Reading the interface between a minibinder and a Drosophila lipid-recognition protein

A phenylalanine on a loop is the landmark of this site on the MD-2-related lipid-recognition domain-containing protein of Drosophila. Basic residues share its loop, and a nearby strand offers both valine side chains and backbone groups that can form hydrogen bonds.

Target sequence: MYLAWLVFVILLPDWSAGAEPKIVYKATNIECIGNPKRAVNLSCIIKAINWNKAVAQMDCDLVVPLRNFSIQLEVFKKGYSNQYHPFLVNVTFNACDILAKRSFLPYGTIMWRTVKEFSNVNHPCPIENHLYARNLSIDENMLPVLPLGIYMFSLRITDVSPKGLSEYVGVIKFYFQAMEMIRIKKNIN

Starting minibinder, 63 residues: SADVAYVRAMIEEFEEQIEELEDLKDYVKEHDPDDEELIEDINGSINLLEQLHSNFEQYLAEQ

Structure prediction before any mutation:
Amino acid sequence: MYLAWLVFVILLPDWSAGAEPKIVYKATNIECIGNPKRAVNLSCIIKAINWNKAVAQMDCDLVVPLRNFSIQLEVFKKGYSNQYHPFLVNVTFNACDILAKRSFLPYGTIMWRTVKEFSNVNHPCPIENHLYARNLSIDENMLPVLPLGIYMFSLRITDVSPKGLSEYVGVIKFYFQAMEMIRIKKNIN
Amino acid sequence: SADVAYVRAMIEEFEEQIEELEDLKDYVKEHDPDDEELIEDINGSINLLEQLHSNFEQYLAEQ
């Protein structure tokens, strides 16, 4: 039955296994900017773990529940001028739909599973009160193989009113480096 | 350039994934048409892939 094969292929991580060198995505900085009318008491920090890994810790308080909200994801890459320029990705999606529904995107499924595991944004809308994330990182299986370089992911959050008004809530700017894994020989035992 | 080669490869991957999801949607409509949530979930994934495809095509057009 080809349906089982299609589901199997779509749900699997990157098929290009075993090639050297391995690429990792190390977080370098995080910035969180909130509309004071919607999000307050923001704290966003990066904690270094080792040469290849850092994790994010995030906190904020929502002034008003998010009953229906969208996320605009824009990707920027640092170019020759040492400035960030738009790079490939500019997509908008309804986050409440994603939180409630299945995704058939290979890397999107892994990414949403990680967000749900490491944060309290782990249930269908409404999202309300104190929001937090702990130990959040980009695993090498969450993204397609990106060109080496320095990136910024901008996640702009907008409340979507049923009555046609949208309101800016905040933006998360997540900075990371796509780099070759730094390998350390280990004795196991 | 290395970036252009990467973008061309990803465009082909997105096109293949969209085609596979369209085929899956047709199969579900024929064999399980009452599962409207499944069809809607497939459509959501196709829409996001189409946005990505459009972004990558635009990058090539600007090169």

At the start, the binder's Leu21, Leu38, Asp41, Ile42 and Ser45 gather around that phenylalanine, target Phe104. Binder helix 2 continues along the target strand from Val89 to Thr92, while the beginning of helix 1 meets target Leu88 and the stretch from Pro144 to Pro147. All structures and binding changes here are a prediction model's estimates, not measurements. Each trial is compared with the parent, the best design up to that point.

Trial 1. What does D3M do at the beginning of helix 1?

Prediction: The edit is expected to help and is carried forward. Binder Asp3 forms a salt bridge with target Lys77, whereas Met3 rests against target Phe87 and Leu88. Binder Tyr6 loses contact with target Leu88 and Leu146. Covering this hydrophobic patch with a flexible, nonpolar side chain appears to outweigh those losses.

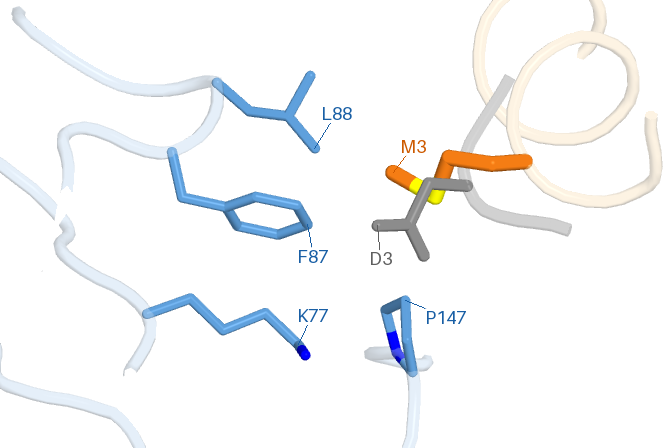
D3M near target Lys77, Phe87, Leu88 and Pro147, with the old side chain gray, the new one orange and target residues blue. Dashes in these pictures mark polar contacts in a single prediction; some don't hold up in repeat predictions, and the text doesn't count them.

Trial 2. How does E37L, in helix 2, compare with the parent?

Prediction: Computed affinity falls, so the parent stays. Binder Glu37 only grazes target Lys101, and Leu37 finds no lasting partner, although binder Gln17 gains contact with target Pro106. An acid probably suits the neighborhood of this basic loop better than an exposed leucine.

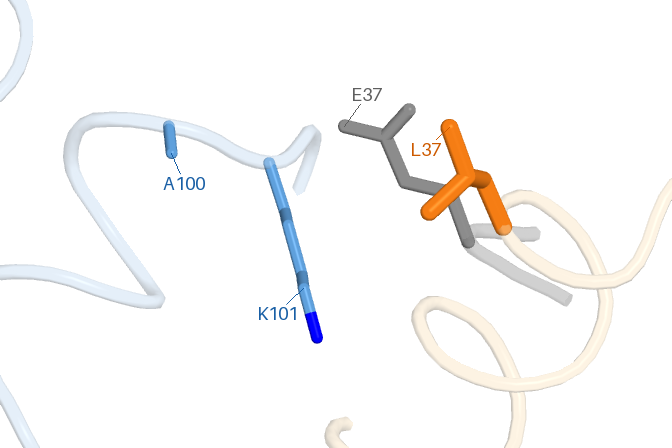
E37L with target Ala100 and Lys101.

Trial 3. What follows from S45D, in the middle of helix 2?

Prediction: Modelled binding is stronger, and the edit is kept. Like the serine, binder Asp45 hydrogen-bonds to the backbone of target Phe104 and touches Leu105. It also lies against target Ser103 and hydrogen-bonds to it, while binder positions 41 and 45 both stop packing against Phe104. The carboxylate seems to engage the loop's polar groups more fully than the hydroxyl does.

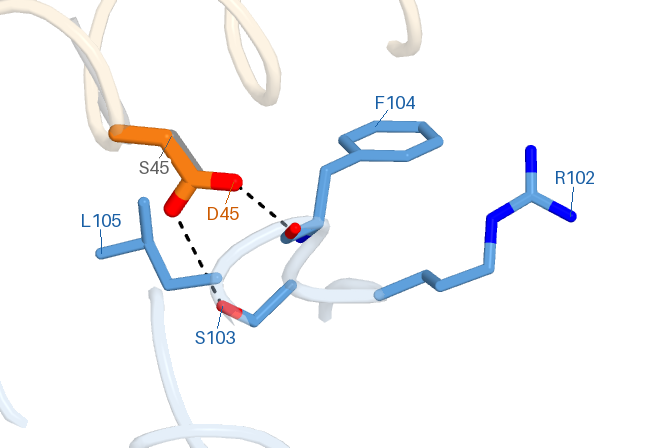
S45D with target Arg102, Ser103, Phe104 and Leu105.

Trial 4. What happens when helix 2 receives D45T+Q51V?

Prediction: The pair is predicted to be severely damaging and is dropped. In the parent, Asp45 bonds to the target loop, and Gln51 touches target Val91 while hydrogen-bonding to the backbone of Thr92. The variant cannot be placed reliably, so its contacts are unknown. Short, branched side chains may forfeit both polar anchors, but neither edit can be blamed alone.

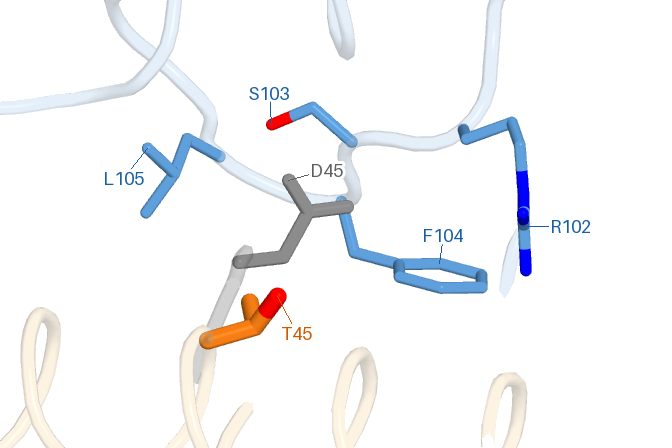
D45T with target Arg102, Ser103, Phe104 and Leu105.

Trial 5. How does N55H, late in helix 2, fare?

Prediction: Expected affinity falls steeply, and the parent keeps Asn55. This asparagine sits against target Asn90 and hydrogen-bonds to its backbone. With histidine, no dependable arrangement of the complex emerges. The ring is polar too, but may not reproduce the amide's fit against the strand.

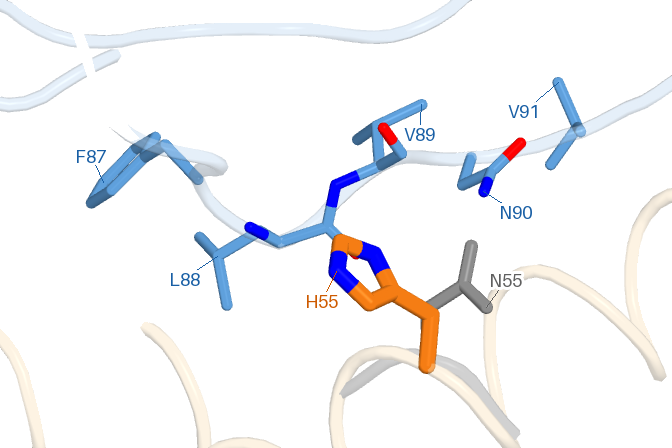
N55H, laid onto the parent's pose, with target Phe87, Leu88, Val89, Asn90 and Val91.

Trial 6. What about N55W at the same position?

Prediction: Modelled binding is far weaker, and the edit is discarded. The binder's placement is again uncertain. A bulky indole probably cannot preserve the small amide's bond to the backbone of target Asn90.

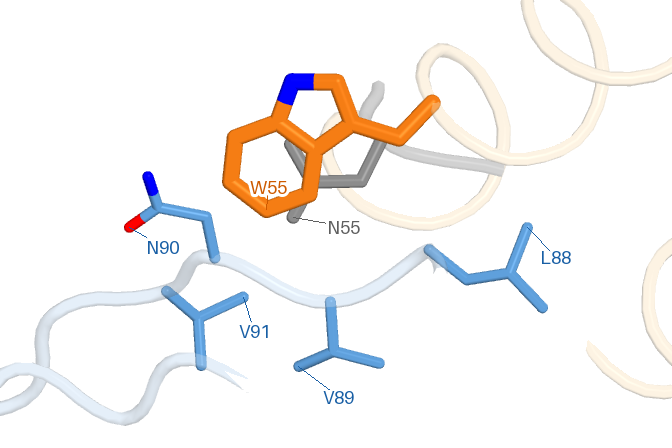
N55W with target Leu88, Val89, Asn90 and Val91.

Trial 7. What is the effect of M3I+Y59M, one edit in each helix?

Prediction: Together they are expected to hurt badly, so neither is kept. The parent's Met3 contacts target Phe87, Leu88 and Pro147, but Ile3 only brushes Phe87. Binder Met59 touches target Leu88 as the tyrosine does. Binder Tyr6 trades its packing and backbone hydrogen bond at target Val145 for contacts with Phe87, Leu88 and Leu146, and binder Asp45 loses its bond to target Ser103. Isoleucine's shorter reach is a plausible cause, though its effect is not isolated.

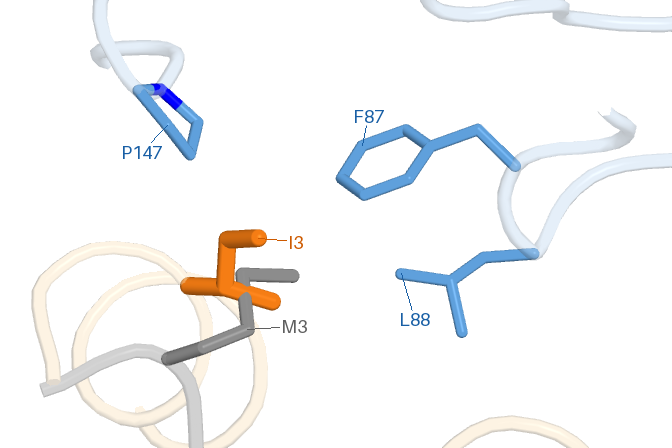
M3I with target Phe87, Leu88 and Pro147.

Trial 8. Where does L38K+E40H, early in helix 2, leave the design?

Prediction: The pair is predicted to be advantageous and enters the parent. Binder Leu38 leans on target Phe104, while Lys38 has no consistent contact in this model. Binder Glu40 has no steady partner, but His40 meets target Asp97 and hydrogen-bonds to it. Elsewhere, binder Tyr6 and Met10 part from target Pro147 and Pro144 respectively, and binder Asp45 loses its bond to target Ser103. Replacing an acid near Asp97 with a hydrogen-bond donor could explain the gain, although the two edits are made together.

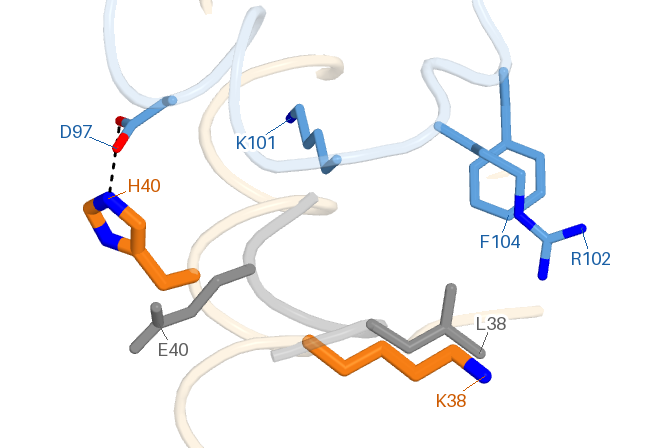
L38K+E40H with target Asp97, Lys101, Arg102 and Phe104.

Trial 9. What comes of the charge reversal E16R in helix 1?

Prediction: Computed affinity is about level, and the parent stays. Binder Glu16 touches target Met1, whereas Arg16 makes no lasting contact. The binder shifts, and its Asp41 loses a backbone hydrogen bond with target Lys101. Neither lost contact appears essential.

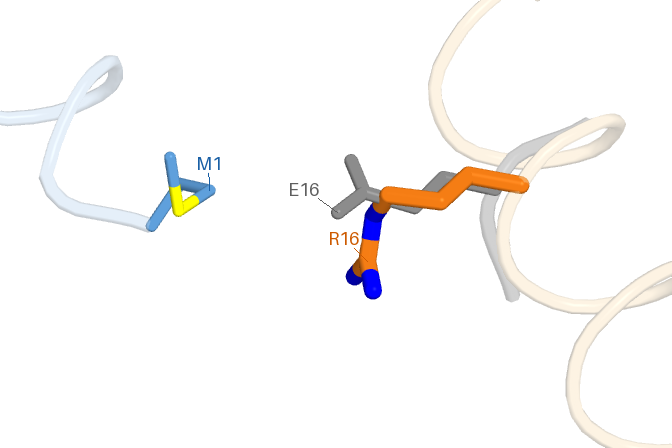
E16R with target Met1.

Trial 10. How does the design respond to F14Y, also in helix 1?

Prediction: The edit is predicted to be tolerated, without clear gain, and is not adopted. Neither ring steadily engages the target, which may be why the hydroxyl matters little. As the binder moves, target Lys101 loses its backbone hydrogen bond with binder Asp41 and its salt bridge with binder Asp45.

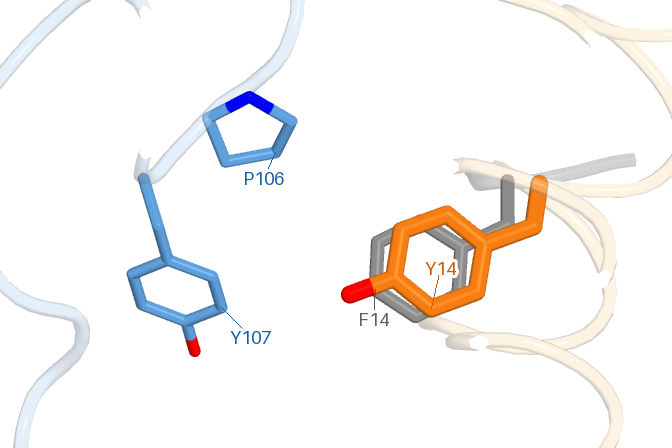
F14Y with target Pro106 and Tyr107.

Trial 11. What does N55W do on the present parent?

Prediction: Modelled affinity drops sharply, and the edit is rejected. Binder Asn55 contacts target Val89 and Asn90 and bonds to the latter's backbone, while the tryptophan variant has no trustworthy placement. The edits at binder positions 38 and 40 apparently cannot compensate.

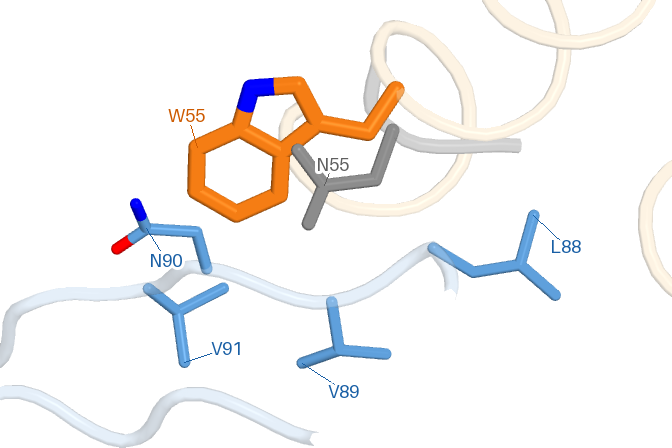
N55W beside target Leu88, Val89, Asn90 and Val91.

Trial 12. What results when D41G removes a side chain from helix 2?

Prediction: Computed affinity rises, and the edit is carried forward. Binder Asp41 has packing and a backbone hydrogen bond with target Lys101, whereas Gly41 just skims Arg102. The binder resettles so that its Glu37 lies against target Arg102 in a salt bridge. Binder Asp45 exchanges its salt bridge to target Lys101 for the hydrogen bond to Ser103. Glycine usually destabilizes a helix, but here the space may let its neighbors meet the loop more favorably.

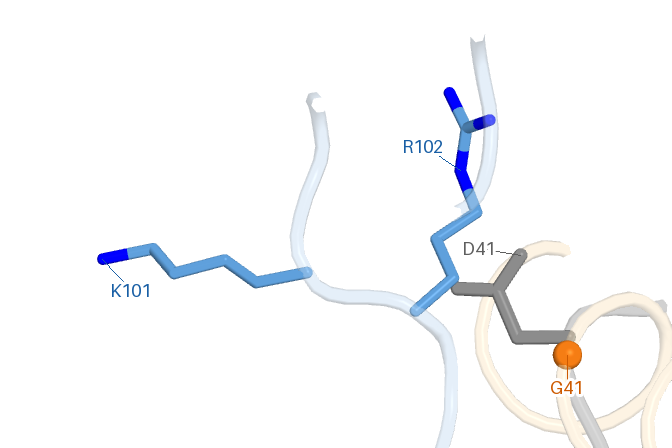
D41G with target Lys101 and Arg102.

Trial 13. What does I42V change at the next position?

Prediction: Modelled binding is essentially unchanged, and the parent retains Ile42. Both side chains touch target Phe104, so this hydrophobic contact seems able to spare a carbon.

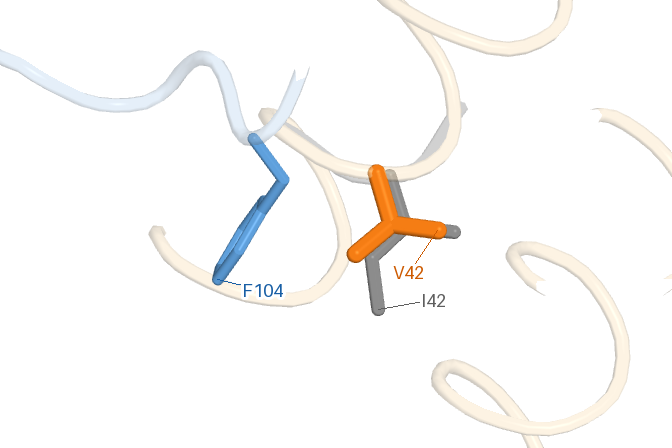
I42V with target Phe104.

Trial 14. How does H40E+H53K, in helix 2, compare?

Prediction: The pair is expected to hurt and is set aside. Binder Glu40 lacks the histidine's hydrogen bond to target Asp97 and finds no replacement, and binder Glu37 loses its packing and salt bridge with target Arg102. Binder position 53 has no regular target contact as either residue. Repulsion between Glu40 and Asp97 would agree with trial 8, but a contribution from H53K cannot be excluded.

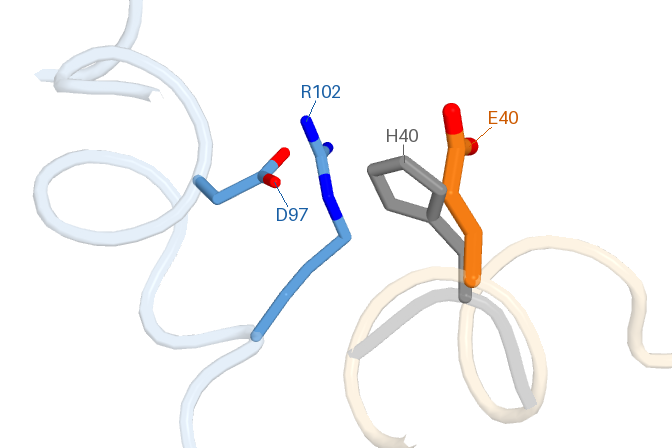
H40E with target Asp97 and Arg102.

Trial 15. What is the consequence of L52Y, where helix 2 faces the target strand?

Prediction: Computed binding is much weaker, so the parent stands. Binder Leu52 nestles against target Val89 and Val91. The tyrosine variant yields no reliable complex, perhaps because a large ring with a polar tip cannot fit that nonpolar space.

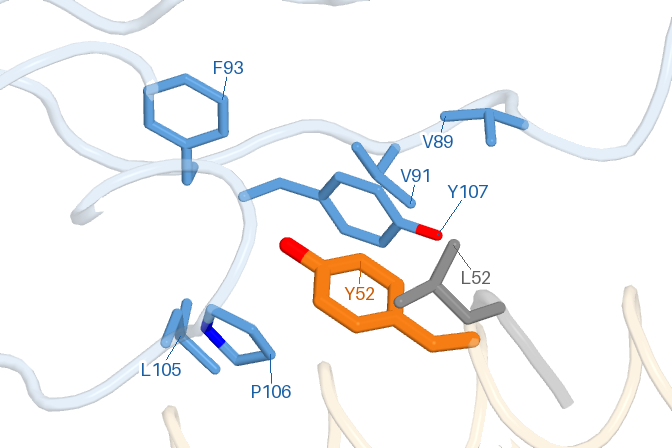
L52Y with target Val89, Val91, Phe93, Leu105, Pro106 and Tyr107.

Trial 16. What does M3L+Y6F do in helix 1?

Prediction: The pair is predicted to be roughly neutral and is not retained. Binder Leu3 keeps the methionine's contact with target Phe87 but not with Pro147. Binder Tyr6 lightly touches target Leu12 and Pro144, while Phe6 rests on target Phe8. A loss at one position might offset a gain at the other.

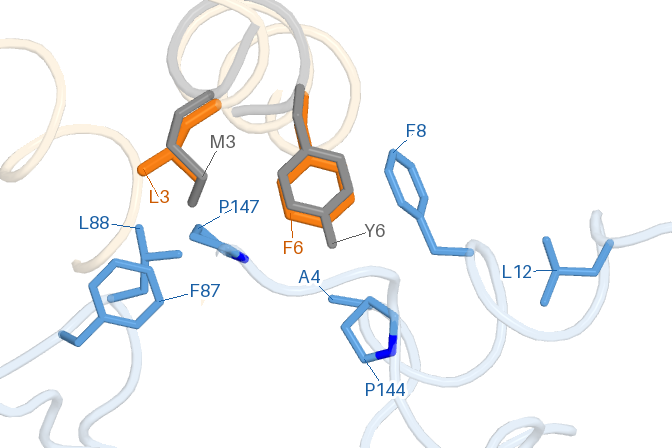
M3L+Y6F with target Ala4, Phe8, Leu12, Phe87, Leu88, Pro144 and Pro147.

The best design of the series carries D3M+L38K+E40H+D41G+S45D. Its predicted binding is far stronger than that of the start, and its interface is modelled with confidence.

Final sequence: SAMVAYVRAMIEEFEEQIEELEDLKDYVKEHDPDDEEKIHGINGDINLLEQLHSNFEQYLAEQ

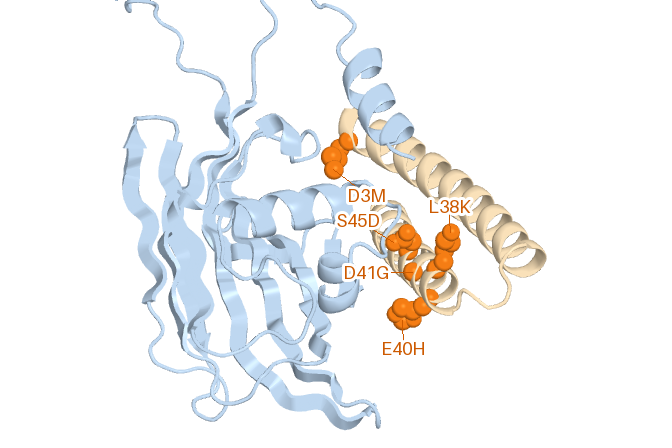
The whole final complex, with the target pale blue, the binder pale orange and side chains that differ from the start as orange spheres.

Along the target strand, the predictions favor leucines at binder positions 48 and 52 against the valines, with the amides of binder Gln51 and Asn55 bonding to the backbone of target Thr92 and Asn90. Beside the strand, they favor a long, nonpolar side chain such as binder Met3 on target Phe87 and Pro147, while binder Phe56 and Tyr59 cover target Leu88.

At the loop, binder Leu24, Ile42 and, in the final model, Lys38 surround target Phe104, and binder Leu49 meets target Leu105. The preferred polar arrangement pairs binder Asp45 with target Ser103, Tyr107 and the Phe104 backbone, binder Glu37 with target Arg102, and binder His40 with target Asp97, with glycine at binder position 41. The predictions argue against histidine or tryptophan at binder position 55, tyrosine at 52 and leucine at 37, and against the combinations D45T+Q51V, M3I+Y59M and H40E+H53K.